# An antibody Fv meets a bacterial toxin domain

The starting design was an antibody Fv that sat with its heavy chain against the target's N-terminal segment and nearby strands, and its light chain mostly against neighbouring loops. The target was a Bacterial toxin 50 domain-containing protein from Pseudomonadota. All structures and binding effects described here came from computational prediction, with nothing measured at the bench.

Starting design: VH: QITLKESGPTLVKPTQTLTLTCTVSGFSVTYFNVHWIRQPPGKALEWLGVIAPDDEKEYNAAFMSRLTITKDNSKNQVVLTMNNMDPVDTATYYCARDNPYSESFIYWGQGTLVTVSS VL: DIQMTQSPSSLSASVGDRVTITCKASQDIYANLAWYQQKPGKAPKLLIYDASDRYTGVPDRFSGSGYGTDFTFTISSLQPEDIATYFCQQHDNDRWTFGQGTKLEIK

Target: MPFYCIFITVSLDSLKGYVGTGQQVGKTEIGLPGSKERVNFNKNIGIYIDPVTGNQTPTTMGIIHYSKNGYHVVPAKPKE

Folding the sequences together gives this model.
């Protein structure tokens, strides 16, 4: 299980309609294993913890990480 | 400033137990994973294990029978315990923090050389 | 477990040369690959993650490519400060496996 998904505070089912709708992150095409996409879920999905400062911020943004067997979501830096 | 620092003995006799402490600053072990990685002299890095914010752990299967990783959240410390040390376990031991988005190691301690010898 | 095999194991090149190092995974790791630089007596430094993305502050001369099992790391124009050992690392399937490294020297 992905270790950082614990900071998502909503059910994964509530997010599934957004899968595939985001902006590609990196060069791997969205949906392939190892690909990532940045998505605005338009509701609070959890707590973003800034990897440099440690500051905690509620966020509507997430990064979807695709794997062979599915995907997981990590909170991402809030939209400005 | 994010830092990690390994401390513990630099010489261990065969069959003894190694205990190393990683003291971190600039982030909390309740928000980020901390990993242990070692490097035998002149050889490849070997991932040993990880402890997560919620105390979930994963270990390298080759070491899991003698390896334990624990942490003290109030001291911001992560502890590696490895039983039954052997001369082949001589290595520089690092603690490192990964990145939630790339799962790669951005912040590393300076490392500590542990020699296993009679 | 997934083995990572690097080629070549050592390499000598001149300043300004294009340098290419490869890694091969024993099974499909998709894009789950990073490249590190390690200088003697120091911990590794991350250069490339997710096969092709440069980490913050890493010069443009460093690049990576690949997907699946075959990966390439390139230094487009070698500089004197690039003397180091370079490692690939995969992170598929909640495992972290490193290549054996490529020692790069300036001739």
């Amino acid at each position: 299980m992905p270790f950082y998904c614990i900071f998502i505070t909503v059910s994964l089912d509530s997010l599934k309609g957004y899968v595939g709708t985001g902006q590609q992150v990196g060069k791997t095409e969205i949906g392939l294993p190892g690909s990532k996409e940045r998505v605005n879920f338009n509701k609070n999905i959890g707590i973003y913890i800034d990897p440099v400062t440690g500051n905690q911020t509620p966020t509507t943004m997430g990064i979807i990480h695709y794997s062979k067997n599915g995907y997981h979501v990590v909170p991402a830096k809030p939209k400005e | 400033q994010i830092t990690l620092k390994e401390s513990g003995p630099t010489l261990v006799k065969p069959t003894q137990t190694l205990t190393l402490t990683c003291t971190v600053s600039g982030f909390s072990v309740t928000y980020f994973n901390v990993h242990w990685i070692r490097q035998p002299p002149g050889k490849a890095l070997e991932w040993l294990g990880v402890i997560a914010p919620d105390d979930e752990k994963e270990y390298n299967a080759a070491f899991m029978s003698r390896l334990t990783i624990t942490k003290d959240n109030s001291k911001n410390q992560v502890v590696l315990t490895m039983n039954n040390m052997d001369p082949v376990d001589t290595a520089t031991y690092y603690c490192a923090r990964d990145n939630p988005y790339s799962e790669s190691f951005i912040y590393w301690g300076q490392g500590t050389l542990v020699t296993v010898s009679s | 477990d997934i083995q990572m095999t690097q080629s070549p194991s050592s390499l000598s090149a001149s300043v300004g040369d294009r340098v290419t190092i490869t890694c091969k995974a024993s099974q499909d790791i998709y894009a789950n690959l990073a490249w590190y630089q390690q200088k003697p007596g120091k911990a590794p430094k991350l250069l490339i993650y997710d096969a092709s993305d440069r980490y913050t502050g890493v010069p443009d001369r460093f690049s990576g490519s690949g997907y699946g099992t075959d990966f390439t790391f390139t230094i487009s124009s070698l500089q004197p400060e690039d003397i180091a050992t370079y490692f690939c690392q995969q992170h598929d399937n909640d495992r972290w496996t490193f290549g054996q490294g490529t020692k790069l020297e300036i001739k």

HC and LC mark the binder's heavy and light chains, each numbered sequentially rather than by an antibody scheme. Residues without a chain label belong to the target.

The heavy chain's CDR loops gathered around target F3, Y4 and F7, while HC Y101 reached across to K36, I63 and V74. On the other side, LC Y30 lay against target P33 and K68, and LC D50 formed a salt bridge with K36. Each variant was built on the best design so far, the incumbent, and compared with it.

## HC V29L, HC N99D and HC S102T

Together, these changes reduced predicted binding, and the starting design stayed. HC 29 had no steady target contact, and the other two positions only grazed the surface. Although the light chain gained some packing, HC Y101 lost its contact with V74 and its hydrogen bond to the P75 backbone, which may explain the decline.

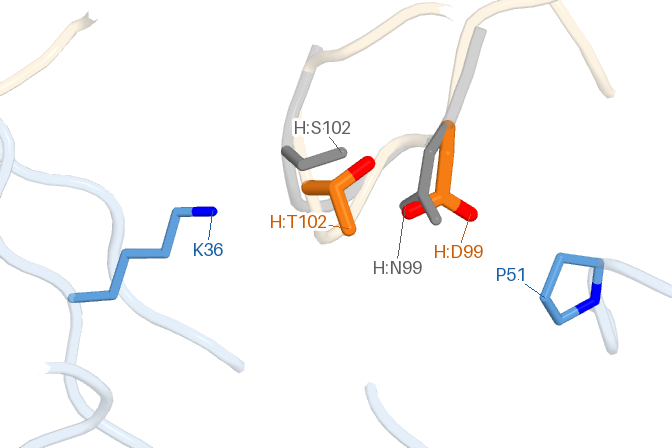
HC N99D and HC S102T near target K36 and P51, with old side chains gray, new ones orange and target residues blue. Only one of the repeated predictions is pictured each time, with dashes for its possible hydrogen bonds; the text goes by what most predictions agree on, which may be fewer bonds.

## HC Y31L

With HC Y31L, predicted binding was improved, and this variant became the incumbent. In CDR-H1, the tyrosine had rested on F7, I49 and Q56 and hydrogen-bonded to Q56. Leucine kept just the F7 and I49 contacts. That hydrophobic patch apparently suited a compact nonpolar side chain, and the hydrogen bond seemed dispensable.

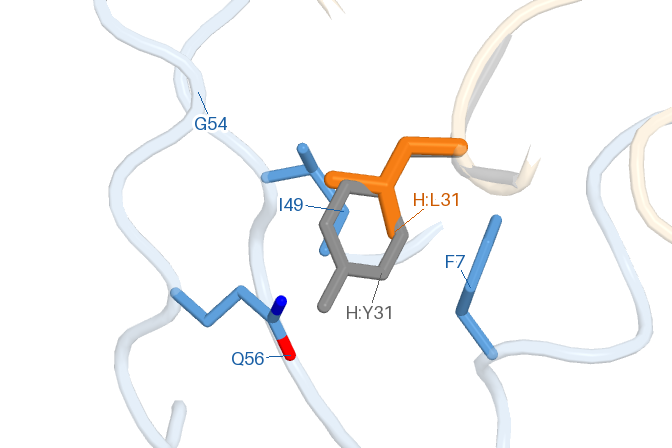
HC Y31L beside target F7, I49, G54 and Q56.

## HC N33E

HC N33E was predicted to be deleterious and was dropped. The asparagine had touched F3 and Y4, with a hydrogen bond from its backbone to Y4. Glutamate held only F3, and CDR-H2 lost contact with I6 and F7. A longer, charged side chain probably fitted poorly against this aromatic pair.

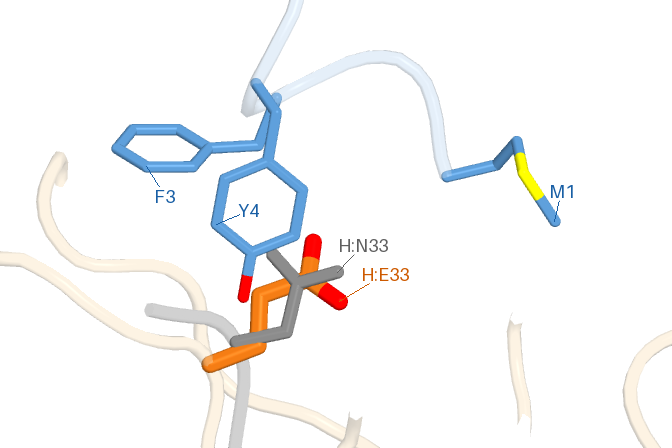
HC N33E with target M1, F3 and Y4.

## LC D94Y

The LC D94Y variant outperformed the incumbent in silico and replaced it. Aspartate in CDR-L3 had scarcely reached F3, whereas tyrosine lay against both M1 and F3. HC E56 also picked up M1, while HC E58 lost F3. The ring plausibly covered the target's nonpolar N-terminus better than a short carboxylate could.

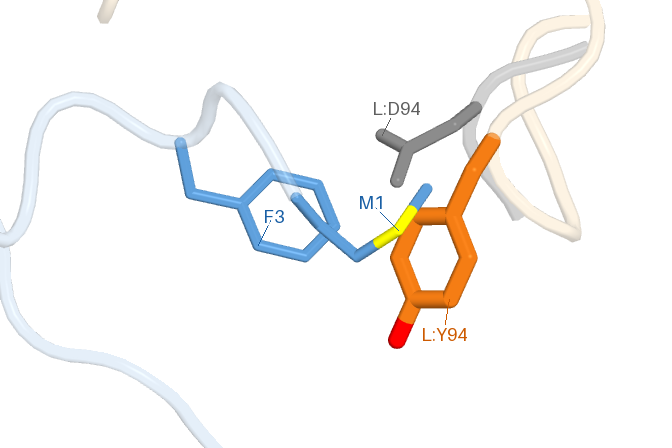
LC D94Y next to target M1 and F3.

## LC Y30D

LC Y30D was expected to give a weaker binder, so the tyrosine stayed. Yet aspartate kept the P33 and K68 contacts and added a salt bridge to K68, which LC D28 now engaged too. Only the contact between HC E56 and M1 disappeared. The contacts offered no clear explanation, though an exposed salt bridge often repays little of the cost of shedding water.

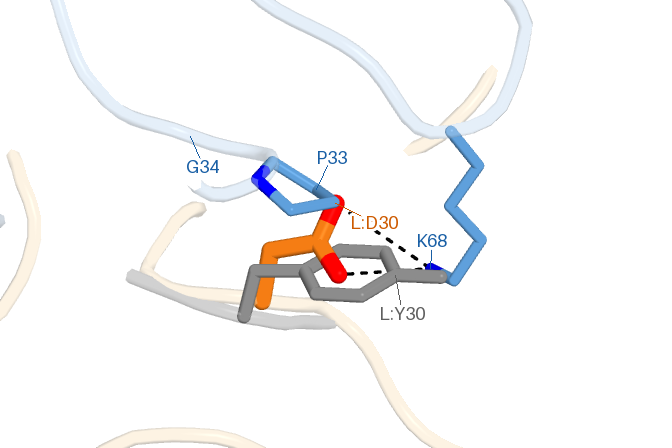
LC Y30D with target P33, G34 and K68.

## HC Y101N

Predicted binding was essentially unchanged by HC Y101N, and the incumbent held. Asparagine gave up the ring's packing against Y48, P51 and P75 but gained a hydrogen bond to H65. Both residues touched I63 and V74 and hydrogen-bonded to K36 and the P75 backbone, suggesting an even trade around a shared core.

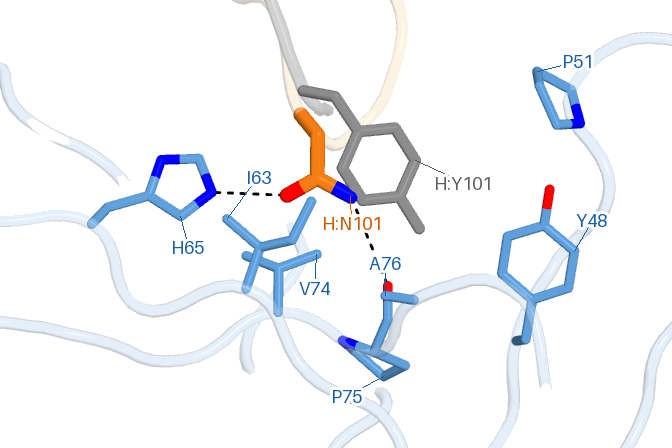
HC Y101N among target Y48, P51, I63, H65, V74 and P75.

## HC D54Y, LC Y30D, LC N32D and LC Y94G

This combination underperformed badly in silico and was discarded. The old residues had touched I6, the P33 region and the N-terminus, but the variant could not be placed reliably, leaving its contacts unknown. LC Y30D had already been unfavourable alone; the other changes' shares could not be separated.

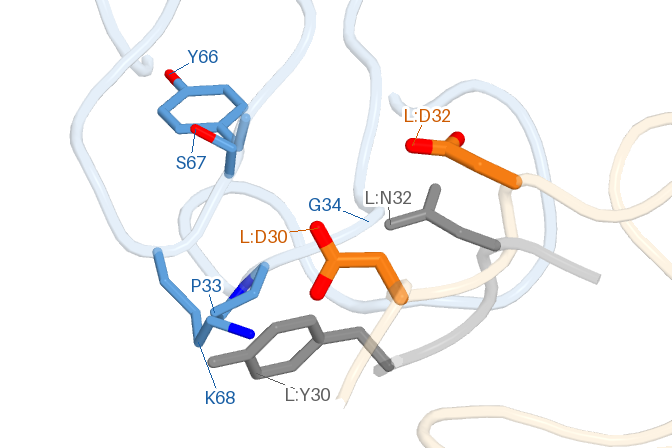
LC Y30D and LC N32D near target P33, G34, Y66 and K68.

## HC G26A, HC F32V, HC N99G and LC Y30H

Here predicted binding was greatly reduced, and nothing was kept. HC F32 had lain against Y4, I49 and P51, and LC Y30 against P33 and K68, while the other two were peripheral. Replacing either ring might have mattered, but no trustworthy arrangement emerged to show how.

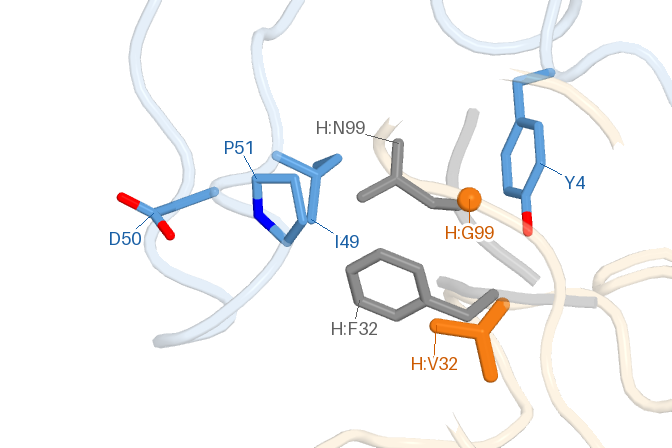
HC F32V and HC N99G, laid onto the earlier design's pose, with target Y4, I49, D50 and P51.

## HC E58Q, LC Y30D, LC D53N and LC Y94Q

This variant was expected to be a weaker binder and was set aside. HC Q58 gained F3, LC N53 remained marginal, and both LC D30 and LC D28 paired with K68. However, LC 94 and HC E56 lost M1. Once again, added salt bridges did not bring a better prediction.

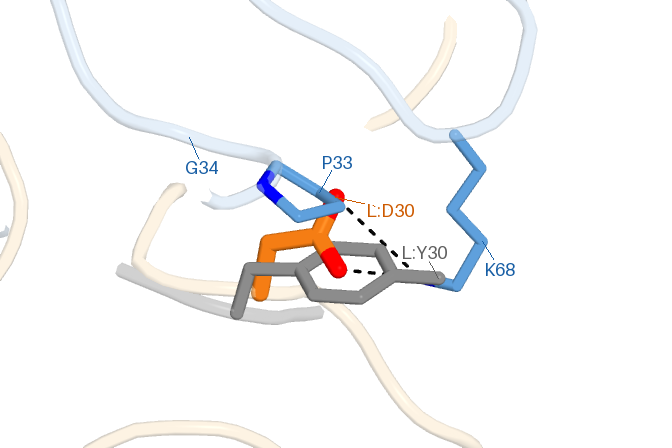
LC Y30D beside target P33, G34 and K68.

## LC N32F

LC N32F was predicted to be neutral and was not adopted. Asparagine had only brushed G34; phenylalanine settled against P33 and G34, and LC A31 also met G34. Elsewhere, HC L31 lost a Q56 contact it had shown in the incumbent. The extra loop coverage gave no evident net gain.

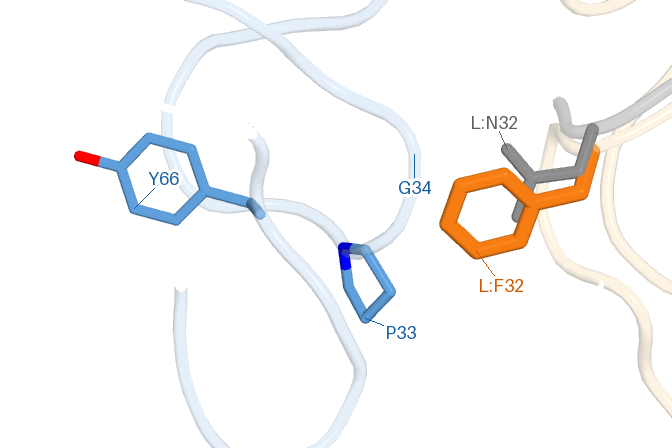
LC N32F with target P33, G34 and Y66.

## HC N99A, HC S102E and LC Y94L

The trio was predicted to be strongly deleterious, leaving the incumbent in place. HC A99 made no lasting contact, and LC L94 kept F3 but lost M1. HC E102 moved onto I63, while HC Y101 lost both I63 and its backbone hydrogen bond to K36. A charge beside hydrophobic I63 may have unsettled CDR-H3, though that change was never tested alone.

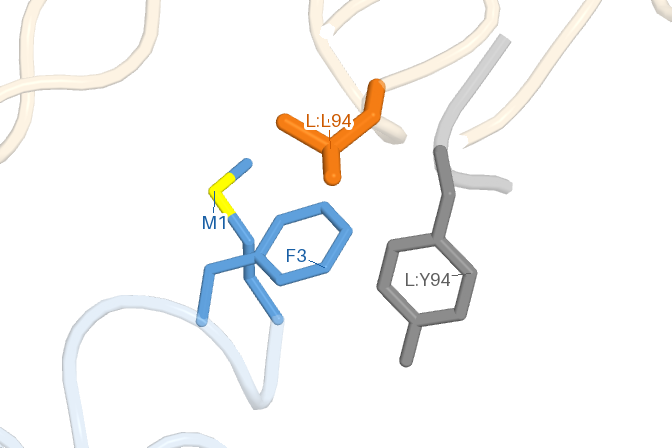
LC Y94L with target M1 and F3, the old binder laid onto the new pose.

## HC F32N

On its own, HC F32N sharply reduced predicted binding and was rejected. Phenylalanine had spanned Y4, I49 and P51; with asparagine, the complex had no dependable pose. A small polar amide presumably could not replace a ring on that largely nonpolar surface, consistent with the poor showing of the combination containing HC F32V.

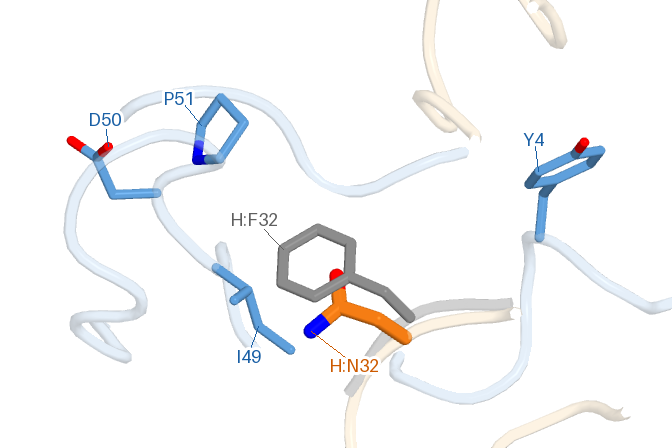
HC F32N near target Y4, I49, D50 and P51.

## HC G26Y

HC G26Y left predicted binding about where it was, and glycine stayed. Both residues merely skimmed V52, so the added ring seemed to find nothing to grip at this edge of the interface.

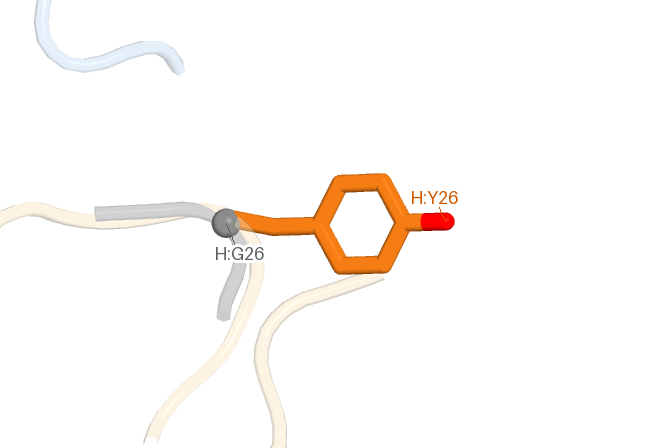
HC G26Y, with no target residue close enough to be drawn.

## HC Y101N, HC I106V and LC I29V

Predicted binding was improved by this set, and all three changes entered the incumbent. HC N101 again traded the ring's wider packing for a hydrogen bond to H65, this time also losing the P75 bond, while LC A31 gained G34. Neither valine made steady target contact, nor had the isoleucines. Since HC Y101N alone had been neutral, the valines may have helped indirectly by adjusting the loops.

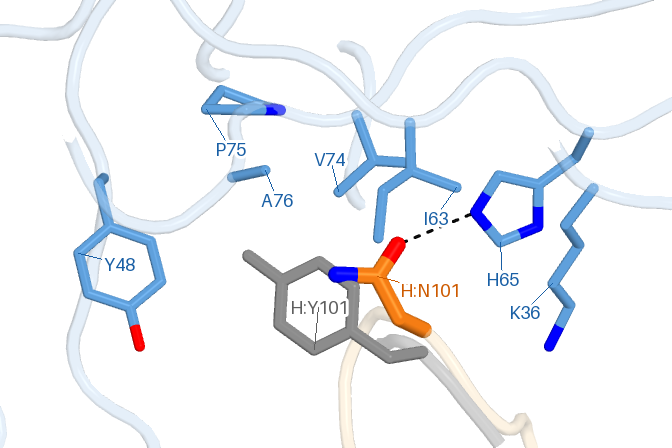
HC Y101N with target K36, Y48, I63, H65, V74 and P75.

## HC S102T

The HC S102T variant roughly matched the incumbent in silico without displacing it. Threonine, like serine, made only glancing contact with K36, so its extra methyl group appeared tolerated but idle.

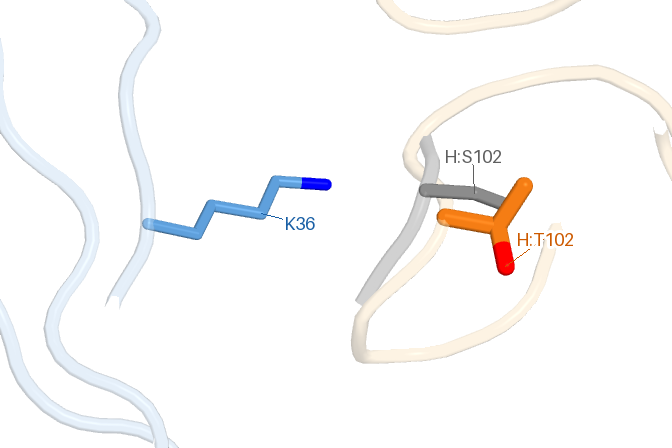
HC S102T beside target K36.

## HC E56Y, HC R97M, HC D98V and LC D50W

A far weaker binder was expected from these changes, and none was retained. HC R97 had hydrogen-bonded to the P51 backbone and HC D98 to Y4, while LC D50 had paired with K36 and HC E56 had touched M1 and F3. The variant's placement was too uncertain to interpret. Removing several polar partners at once was a plausible cause, with no single change isolated.

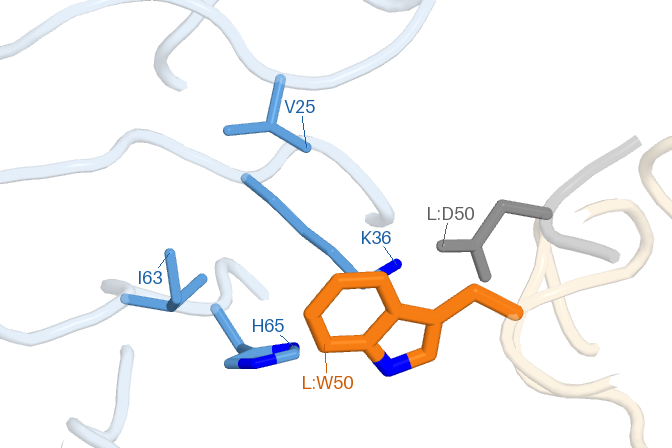
LC D50W near target V25, K36, I63 and H65.

## HC S102T, LC N32F, LC L33F and LC Y94K

This variant outperformed the incumbent in silico and took its place. LC F32 covered P33 and G34, LC 33 still lacked steady target contact, and HC T102 only grazed K36. LC K94 kept the tyrosine's F3 contact and its hydrogen bond to the M1 backbone, but shed packing against M1 and P2. LC S52 also lost K27. The first two changes had each been neutral alone, and the contacts did not reveal why the combination helped.

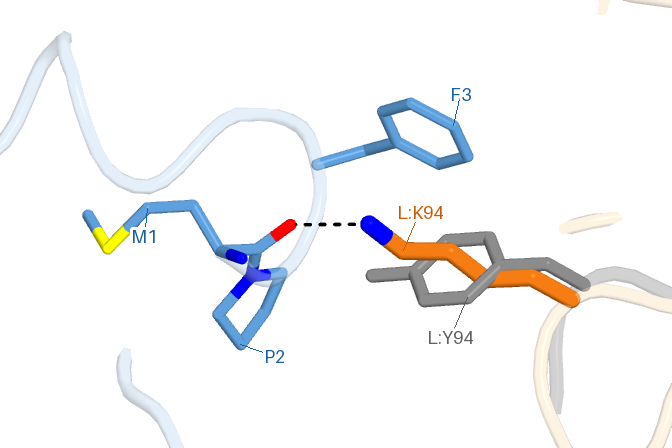
LC Y94K with target M1, P2 and F3.

## HC N101Y

The reversion HC N101Y was predicted to be neutral, so asparagine remained. Tyrosine recovered Y48 and P51 and surrendered the H65 hydrogen bond, while HC P100 gained V74. The links to K36, I63, V74 and P75 persisted, again suggesting two comparable ways to fill this site.

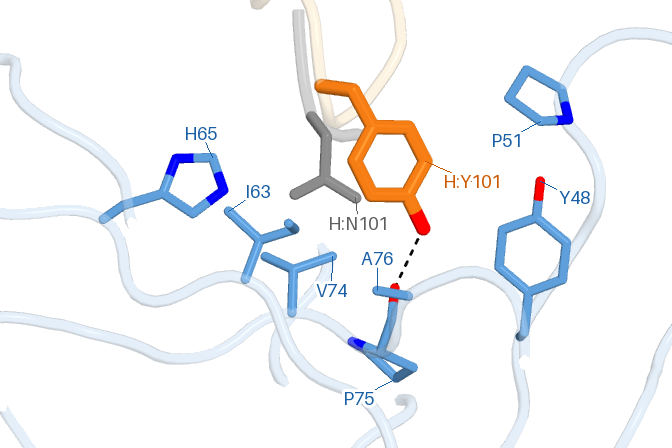
HC N101Y among target Y48, P51, I63, H65, V74 and P75.

## The resulting design and what the target wanted

The best design overall carried HC Y31L, HC Y101N, HC S102T and HC I106V, together with LC I29V, LC N32F, LC L33F and LC D94K. Its predicted binding was greatly improved over the start, and its interface was modelled with confidence.

Final design: VH: QITLKESGPTLVKPTQTLTLTCTVSGFSVTLFNVHWIRQPPGKALEWLGVIAPDDEKEYNAAFMSRLTITKDNSKNQVVLTMNNMDPVDTATYYCARDNPNTESFVYWGQGTLVTVSS VL: DIQMTQSPSSLSASVGDRVTITCKASQDVYAFFAWYQQKPGKAPKLLIYDASDRYTGVPDRFSGSGYGTDFTFTISSLQPEDIATYFCQQHDNKRWTFGQGTKLEIK

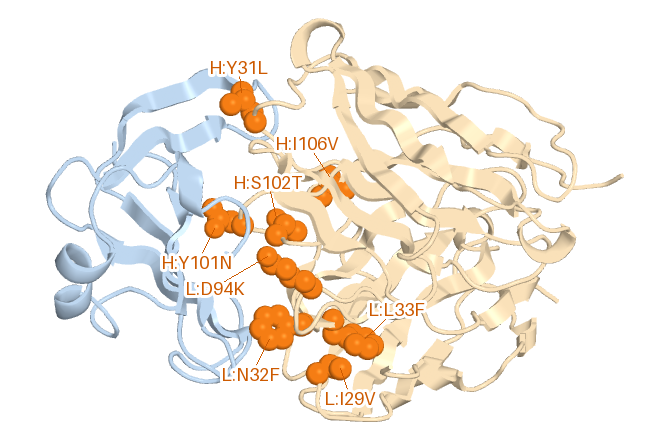
The whole final complex, with the target pale blue, the binder pale orange and side chains that differ from the start as orange spheres.

The predictions favoured nonpolar cover for target F7, I49 and P51, with leucine at HC 31 and phenylalanine at HC 32. Beside that patch, they preferred asparagine to glutamate at HC 33, against F3 and Y4. Every incumbent also kept HC R97, HC D98 and LC D50, the polar partners of P51, Y4 and K36, although these were only ever replaced together.

At HC 101, tyrosine and asparagine served about equally, each holding a backbone hydrogen bond to K36 and packing against I63 and V74. At LC 94, the favoured side chains were long enough to reach both M1 and F3: tyrosine or, in combination, lysine. LC 30 did best as tyrosine against P33 and K68, while LC 32 accepted a ring and HC 102 either serine or threonine.

The predictions argued against a small polar residue at HC 32, against acidic residues at HC 33 or LC 30, and against stripping out the polar partners wholesale. Even a new salt bridge to K68 did not make up for the ring it replaced.